Designing a small binder for a Nudix hydrolase domain-containing protein

The chosen site on this Nudix hydrolase domain-containing protein poses a problem of mixed chemistry. Its helices, strands and loops carry many glutamates, interspersed with basic residues and a few nonpolar side chains. A binder has to cover the nonpolar spots while accommodating the charges around them. All structures and binding effects here come from computation, and none has been measured in a laboratory.

Target sequence: MSKVVRVGVGVIIKRGNQILLGERIGAHGANTWATPGGHLEFGESIESCAAREVLEETGLTVEDVKQVGFTNDLFEREDKHYITIFVEARCDEGDAQILEPHKCKQWQWFTWDNLPQPLFIPMVNLIEANPTHFNAEI

Starting binder, 88 residues: GLFDFDAWTEQEKRDLERALEAGDPEAFADVMLRIEERMLRERRERGTLDEDDASYGMSEEEYARYRAQKREALKKLAERLKRKLEAQ

Folding the sequences together gives this model.
């Protein structure tokens, strides 16, 4: 089996001063809280990937997708390596559905000063690299 | 994934369009679940099914529960889409 570096997109969905996080299950980073997101597909723009993954995982429709940074994450135990491109997006209405219950246990909204623990490591890395932008305690 | 519309067949697109036109959450969920089942079957046949995919490592009972949960979520999604279209 060849080792590959994969590209993911993580979507920070904003609703007022809150963001949407879900409790991961199944794959790498299980039992941590992360944004919705998934793999960037061949030929897909980052913004299209963000909207598609949010719709697939939560049923929400997002607007105003804007790239905010990226992280380089090696999950040695799982033998996985991701470049994760993070975007911010806005969603003012609707309840997040658990459309992929094999990968997500629940969705909740959190303020930046009260994020759940533990966070998915790529998100920790993003916040630590951009402390002024996120103004988060982790 | 499921909402990768380029991976849908033309018949699947037409079936979804009919379900949306009818305003029928049950039909919408049925179409979406059939599409997912086809995609999972194809990945299994190609040997590319992995832990990110539904049905991976699931018993028949677990997969049935997964499908039931997803069906209810898809019905709610169909209702929200209907309300957004009517509000335009």
């Amino acid at each position: 089996m060849s080792k590959v570096v994969r590209v993911g997109v993580g979507v920070i969905i904003k609703r007022g001063n809150q963001i949407l996080l879900g409790e991961r299950i199944g794959a790498h980073g299980a039992n941590t809280w992360a944004t919705p997101g998934g793999h960037l597909e061949f030929g897909e723009s980052i913004e299209s990937c963000a909207a598609r993954e949010v719709l697939e995982e939560t049923g929400l429709t997002v607007e105003d997708v804007k790239q905010v940074g990226f992280t380089n994450d090696l999950f040695e135990r799982e033998d996985k390596h991701y470049i994760t491109i993070f975007v911010e997006a806005r969603c003012d209405e609707g309840d997040a559905q658990i459309l992929e219950p094999h990968k997500c246990k629940q969705w909740q909204w959190f303020t930046w000063d009260n994020l759940p623990q533990p966070l998915f490591i790529p998100m920790v890395n993003l916040i630590e690299a951009n402390p002024t932008h996120f103004n988060a305690e982790i | 994934g499921l909402f990768d519309f380029d991976a849908w067949t033309e018949q699947e697109k037409r079936d979804l369009e009919r379900a949306l036109e009818a305003g029928d959450p049950e039909a919408f969920a049925d179409v979406m679940l059939r599409i997912e089942e086809r995609m999972l079957r194809e990945r299994r046949e190609r040997g590319t099914l992995d832990e990110d995919d539904a049905s991976y490592g699931m018993s028949e009972e677990e997969y049935a529960r997964y499908r039931a949960q997803k069906r209810e979520a898809l019905k709610k999604l169909a209702e929200r889409l209907k309300r957004k279209l009517e509000a335009q």

Each variant changes the binder and is compared with the best design so far.

1. What happens to binding on changing aspartate 52 to tryptophan, aspartate 53 to histidine and leucine 74 to tryptophan? Prediction: it likely falls sharply. Originally, the backbone of binder Asp52 hydrogen-bonds to target His102, while binder Asp53 grazes that histidine and Leu74 rests on target Leu99. The variant yields no reliable bound arrangement. Three rings may be too bulky, but none can be singled out.

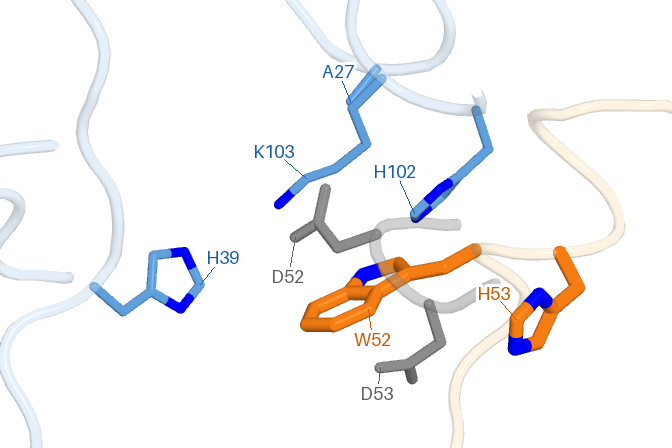
Aspartate 52 to tryptophan and aspartate 53 to histidine, overlaid on the earlier pose near target His39 and His102, with old side chains gray, new ones orange and target residues blue. The close-ups each come from a single predicted structure, whose polar contacts are dashed; a bond that most other predictions lack is treated as absent in the text.

2. Is changing aspartate 6 to glutamate, lysine 76 to asparagine and arginine 80 to asparagine deleterious to binding? Prediction: no, it is advantageous. Binder residue 76 keeps touching target Gln97 and adds a hydrogen bond to it, as suits two amides. Residue 80 gives up its bond to the backbone of target Gly59, and residue 6 has no lasting contact either way. The new bond may help, though its effect is not isolated. All three changes carry forward.

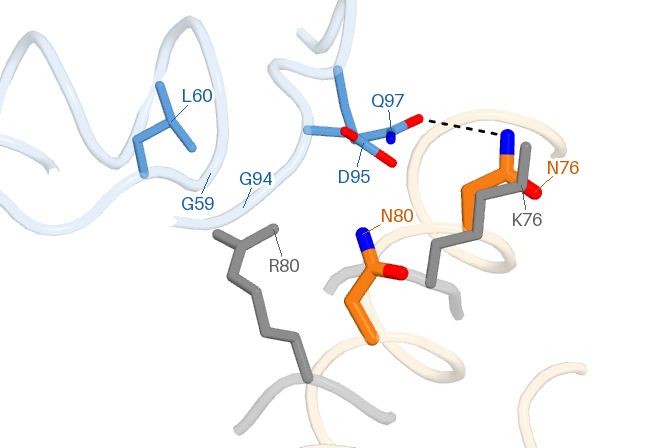
Arginine 80 to asparagine and lysine 76 to asparagine, with target Gly59, Asp95 and Gln97.

3. Would changing phenylalanine 3 to glutamine, leucine 74 to phenylalanine and leucine 77 to proline tighten or loosen the grip? Prediction: loosen it greatly. The binder adopts a different pose, and its loop residue 3 leaves target Leu55 and Glu56. Binder Phe74 reaches target Glu56 as well as Leu99, and Pro77 stays against target Gly59. Losing nonpolar cover for Leu55 is one plausible cost.

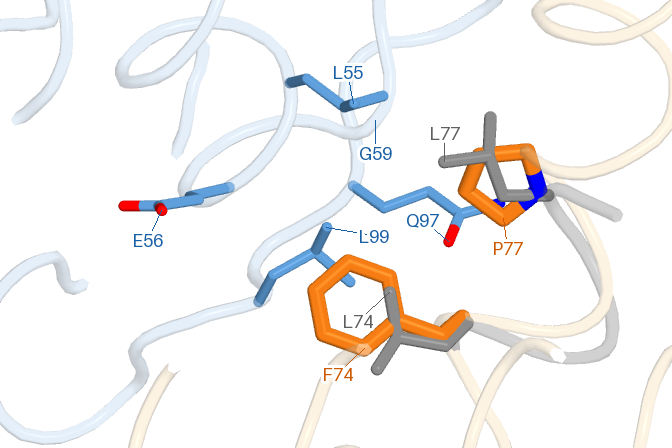
Leucine 77 to proline and leucine 74 to phenylalanine near target Glu56, Gly59 and Leu99, with the old binder overlaid on the new pose.

4. How does changing aspartate 4 to glutamate, lysine 70 to leucine and leucine 74 to valine rate for affinity? Prediction: strongly negative, most likely. In the binder's third helix, residue 70 loses its hydrogen bond to the backbone of target Leu99 and its contact with Pro101. The shorter Val74 no longer reaches Leu99, and residue 4 remains peripheral. The pose shifts, and new salt bridges elsewhere apparently fail to compensate.

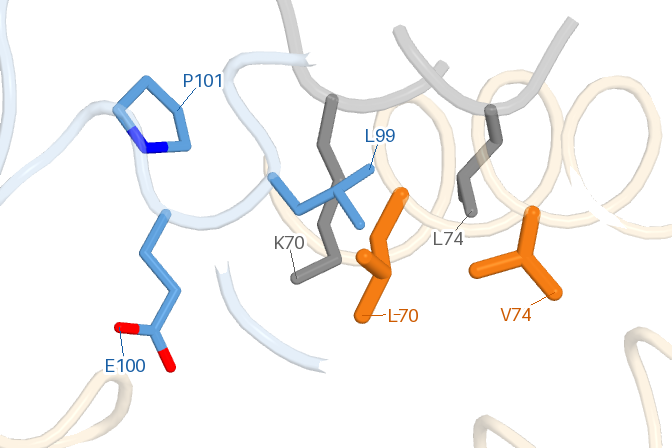
Lysine 70 to leucine and leucine 74 to valine, with target Leu99, Glu100 and Pro101.

5. What happens to binding on changing glutamate 51 to arginine, alanine 54 to proline and leucine 77 to arginine? Prediction: it likely stays put. Binder residue 51 swaps a salt bridge with target Lys80 for a like-charge encounter. In a shifted pose, however, binder Pro54 settles against target His102, and Arg77 hydrogen-bonds to target Gln97 and the backbones of Gly59 and Asp95. Gains and losses may cancel, and the changes are not kept.

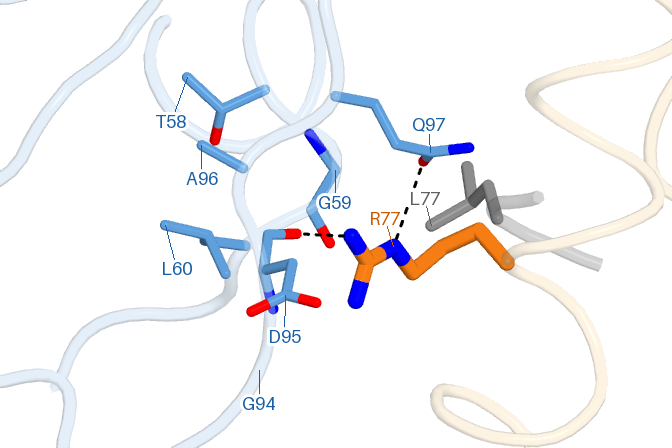
Leucine 77 to arginine, with target Gly59, Asp95 and Gln97.

6. Is changing phenylalanine 3 to histidine, leucine 74 to alanine and leucine 77 to tyrosine deleterious to binding? Prediction: yes, severely. Binder His3 only brushes target Leu55, and Ala74 loses target Leu99. As the pose shifts, binder residue 77 moves from target Gly59 to Leu55. Weakening two nonpolar contacts together may explain the drop.

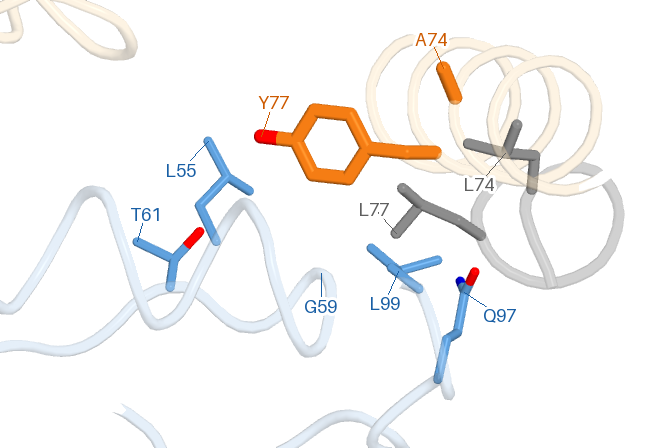
Leucine 77 to tyrosine and leucine 74 to alanine, with target Leu55, Gly59 and Leu99.

7. Would changing leucine 77 to isoleucine tighten or loosen the grip? Prediction: loosen it. This helical binder residue still meets target Gly59 and now also touches Gln97 and Leu99. The contacts do not explain the loss, and they show that touching more residues need not help.

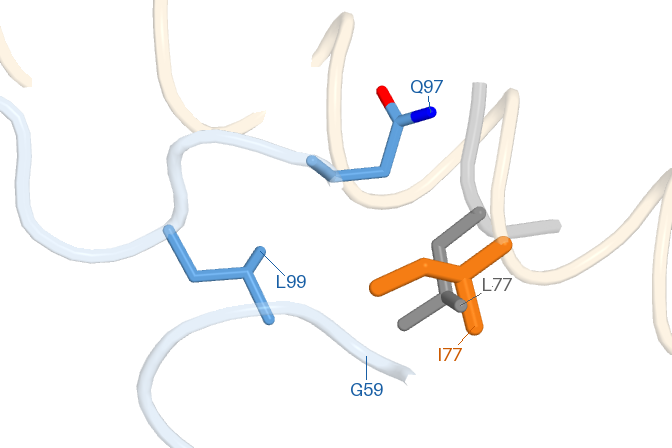
Leucine 77 to isoleucine, with target Gly59, Gln97 and Leu99.

8. How does changing alanine 54 to histidine, lysine 70 to leucine and lysine 84 to glutamate rate for affinity? Prediction: very negative, most likely. Beforehand, binder Ala54 skims target His102, Lys70 engages target Leu99 and Pro101, and Lys84 pairs with target Glu93. No dependable pose emerges afterward. Removing two positive charges and adding a negative one may suit this acidic surface poorly.

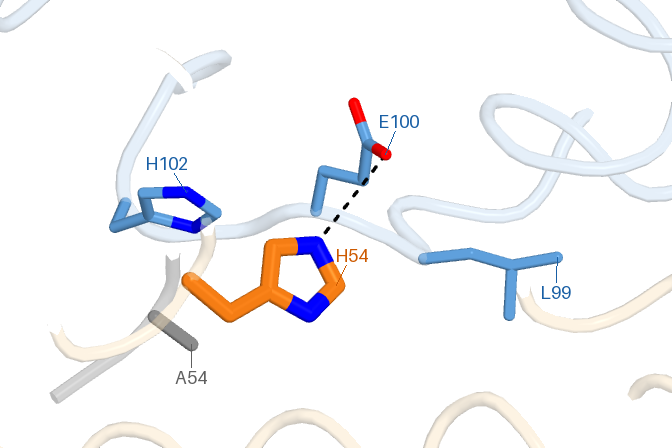
Alanine 54 to histidine, with target Leu99, Glu100 and His102.

9. What happens to binding on changing glycine 1 to tyrosine, glutamate 51 to serine and aspartate 53 to glutamate? Prediction: it likely drops steeply. Binder residues 1 and 53 remain marginal, beside target Glu56 and His102 respectively. Binder Ser51 cannot sustain the salt bridge to target Lys80. That may contribute, but variant 5 loses the same bridge without net harm, so the explanation is incomplete.

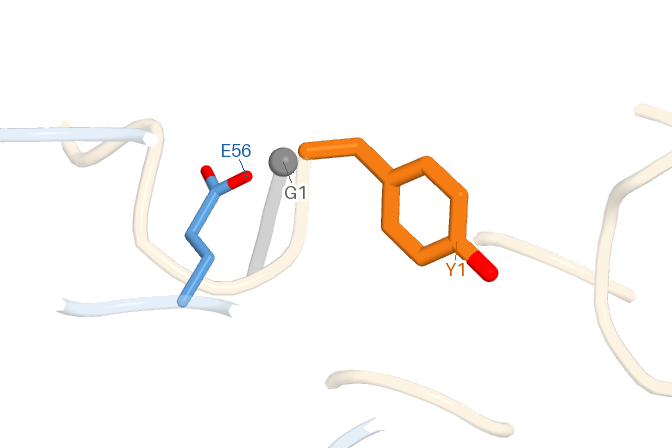
Glycine 1 to tyrosine, with target Glu56.

10. Is changing aspartate 4 to lysine deleterious to binding? Prediction: no, it is advantageous. This binder loop residue goes from grazing target Glu56 to grazing Ser48. The pose shifts, bringing binder Phe5 against Ala51, Arg52 and Leu55 on a target helix. The benefit seems indirect: replacing an acid near an acidic surface may let the loop settle better. Lys4 carries forward.

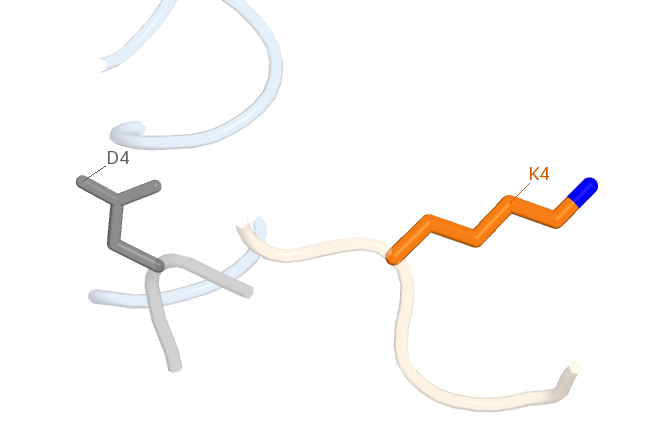
Aspartate 4 to lysine, with the old binder overlaid on the new pose and no target residue near enough to draw.

11. Would changing phenylalanine 3 to tyrosine, glutamate 36 to tryptophan and arginine 43 to tryptophan tighten or loosen the grip? Prediction: loosen it considerably. Binder Tyr3 loses target Leu55. In the binder's second helix, Trp36 removes a like-charge approach to target Glu100, but Trp43 offers target Glu41 only a hydrogen bond where arginine forms a salt bridge. The lost packing and charge pairing could both matter.

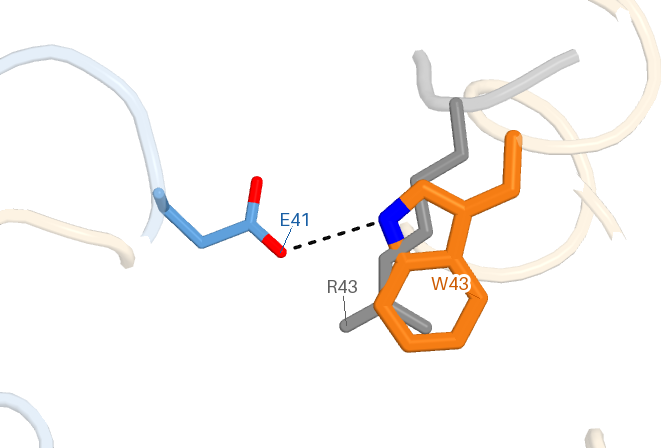
Arginine 43 to tryptophan, with target Glu41.

12. How does changing tryptophan 8 to glutamine, leucine 77 to glutamine and lysine 84 to asparagine rate for affinity? Prediction: heavily negative, most likely. In the best design so far, binder Trp8 lies across target Arg52, Leu55 and Glu56, hydrogen-bonding to the last. Binder Leu77 touches target Leu55 and Gly59, and Lys84 bonds to target Thr61. The variant finds no trustworthy pose, perhaps because amides replace too much nonpolar surface.

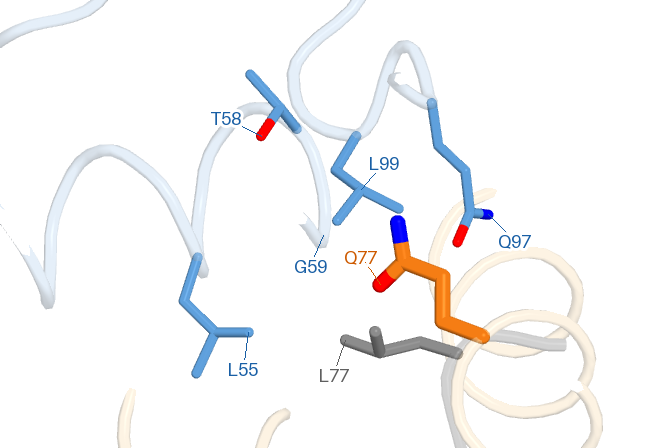
Leucine 77 to glutamine, overlaid on the earlier pose near target Leu55 and Gly59.

13. What happens to binding on changing leucine 77 to proline? Prediction: it likely stays about the same. Binder Pro77 keeps target Gly59 but loses Leu55, while binder Lys70 and Leu74 gain contact with target Leu99. These gains may offset the loss, which also suggests that proline alone does not explain variant 3. Leucine stays.

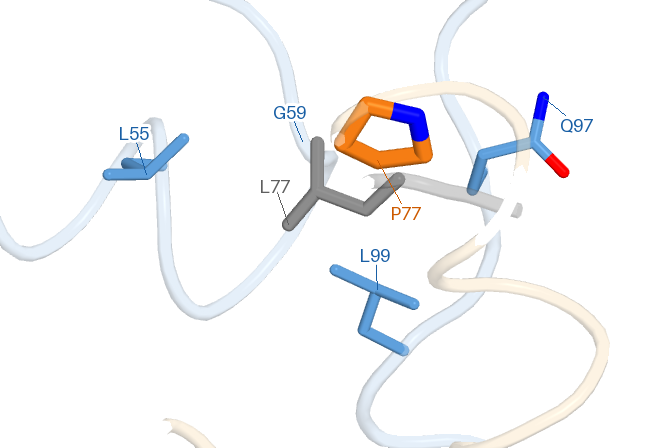
Leucine 77 to proline, with target Leu55, Gly59 and Leu99.

14. Is changing glutamate 6 to aspartate, leucine 77 to tyrosine and lysine 84 to glutamate deleterious to binding? Prediction: yes, markedly. Binder Asp6 adds hydrogen bonds to target Ser45, and Tyr77 adds one to target Thr61. However, binder residue 84 loses its own bond to Thr61 and puts a negative charge near target Glu93, while binder Phe3 and Trp8 leave target Leu55. Repulsion and lost packing plausibly outweigh the new bonds.

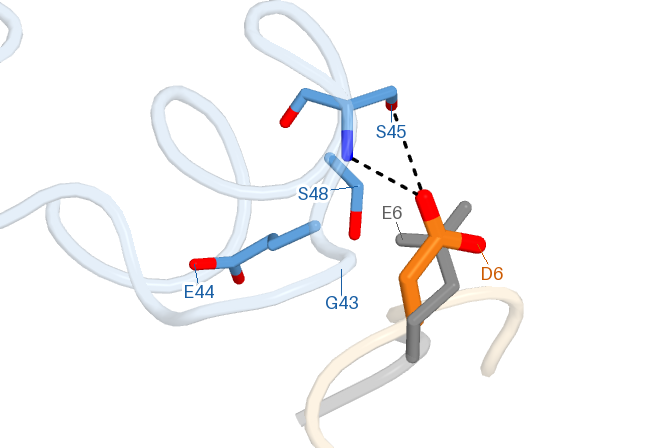
Glutamate 6 to aspartate, with target Glu44, Ser45 and Ser48.

15. Would changing phenylalanine 3 to glutamate tighten or loosen the grip? Prediction: loosen it. The binder's ring rests on target Leu55, whereas glutamate makes no lasting contact. Binder Lys4 and Glu6 gain hydrogen bonds to target serines, apparently without making up the loss. This single change supports the inference that position 3 needs a nonpolar side chain.

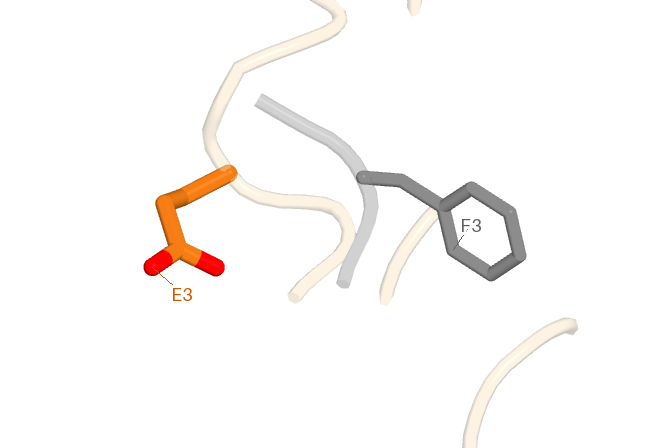
Phenylalanine 3 to glutamate, with the old binder overlaid on the new pose and no target residue near enough to draw.

16. How does changing tryptophan 8 to tyrosine, alanine 73 to arginine and asparagine 76 to lysine rate for affinity? Prediction: positive, most likely. Binder Tyr8 retains contact with target Arg52 and the hydrogen bond to Glu56, releasing Leu55, which binder Leu81 now touches. Binder residue 73 trades a backbone bond to target Gln97 for a bond to the backbone of Ile98, and lies along Leu99 and Pro101. Residue 76 stays peripheral. Arginine's long chain and polar tip seem suited to this loop, but the credit cannot be divided. All three changes carry forward.

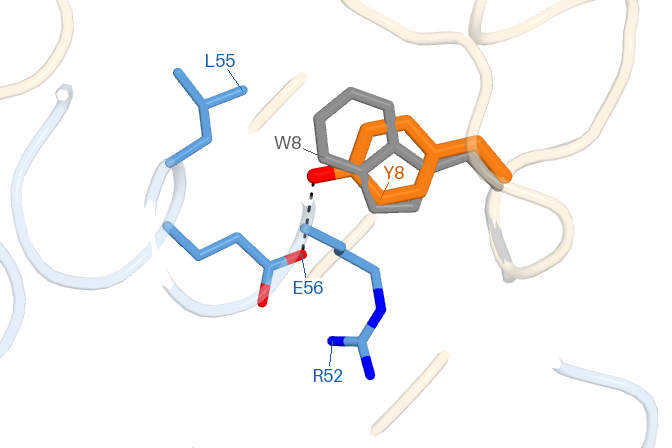
Tryptophan 8 to tyrosine, with target Arg52, Leu55 and Glu56.

17. What happens to binding on changing phenylalanine 5 to aspartate? Prediction: it likely goes far down. The binder's ring covers target Ala51, Arg52 and Leu55. Aspartate forms a salt bridge with Arg52 but abandons the other two and approaches the like-charged target Glu44. One ion pair seems a poor substitute for that nonpolar cover.

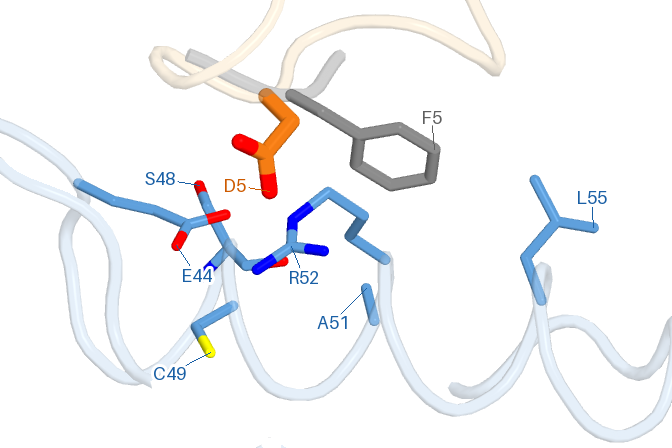
Phenylalanine 5 to aspartate, with target Glu44, Ala51, Arg52 and Leu55.

The best design overall is variant 16, predicted to bind far better than the start. It carries Lys4, Glu6, Tyr8, Arg73 and Asn80, with position 76 back at lysine.

Final sequence: GLFKFEAYTEQEKRDLERALEAGDPEAFADVMLRIEERMLRERRERGTLDEDDASYGMSEEEYARYRAQKRERLKKLAENLKRKLEAQ

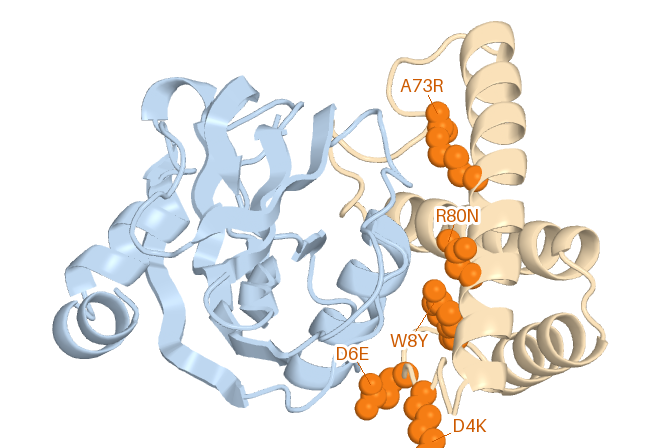
The whole final complex, with the target pale blue, the binder pale orange and side chains that differ from the start as orange spheres.

The predictions favor a binder that covers the target helix around Leu55 with aromatic rings. The firmest evidence is for phenylalanine at binder positions 5 and 3, where single changes to acids are each predicted to weaken binding. Lysine is favored over aspartate at position 4, and tyrosine at 8 supplies both packing and a hydrogen bond to target Glu56.

Around that patch, the modelled interface uses complementary polar groups, mostly not tested singly. Binder Glu6 bonds to target Ser45 and Ser48, and binder Asp50 and Glu51 pair with target Lys80. Binder Arg43 and Lys70 pair with target Glu41 and Glu100 respectively, Arg73 lies along the target's Leu99 loop, and Lys84 bonds to target Thr61.

The predictions argue against acids at binder positions 3 and 5, isoleucine at 77 and, less certainly, glutamate at 84, leucine at 70 or a smaller side chain at 74. On this target, extra hydrogen bonds and salt bridges are not expected to repay the loss of nonpolar cover around Leu55.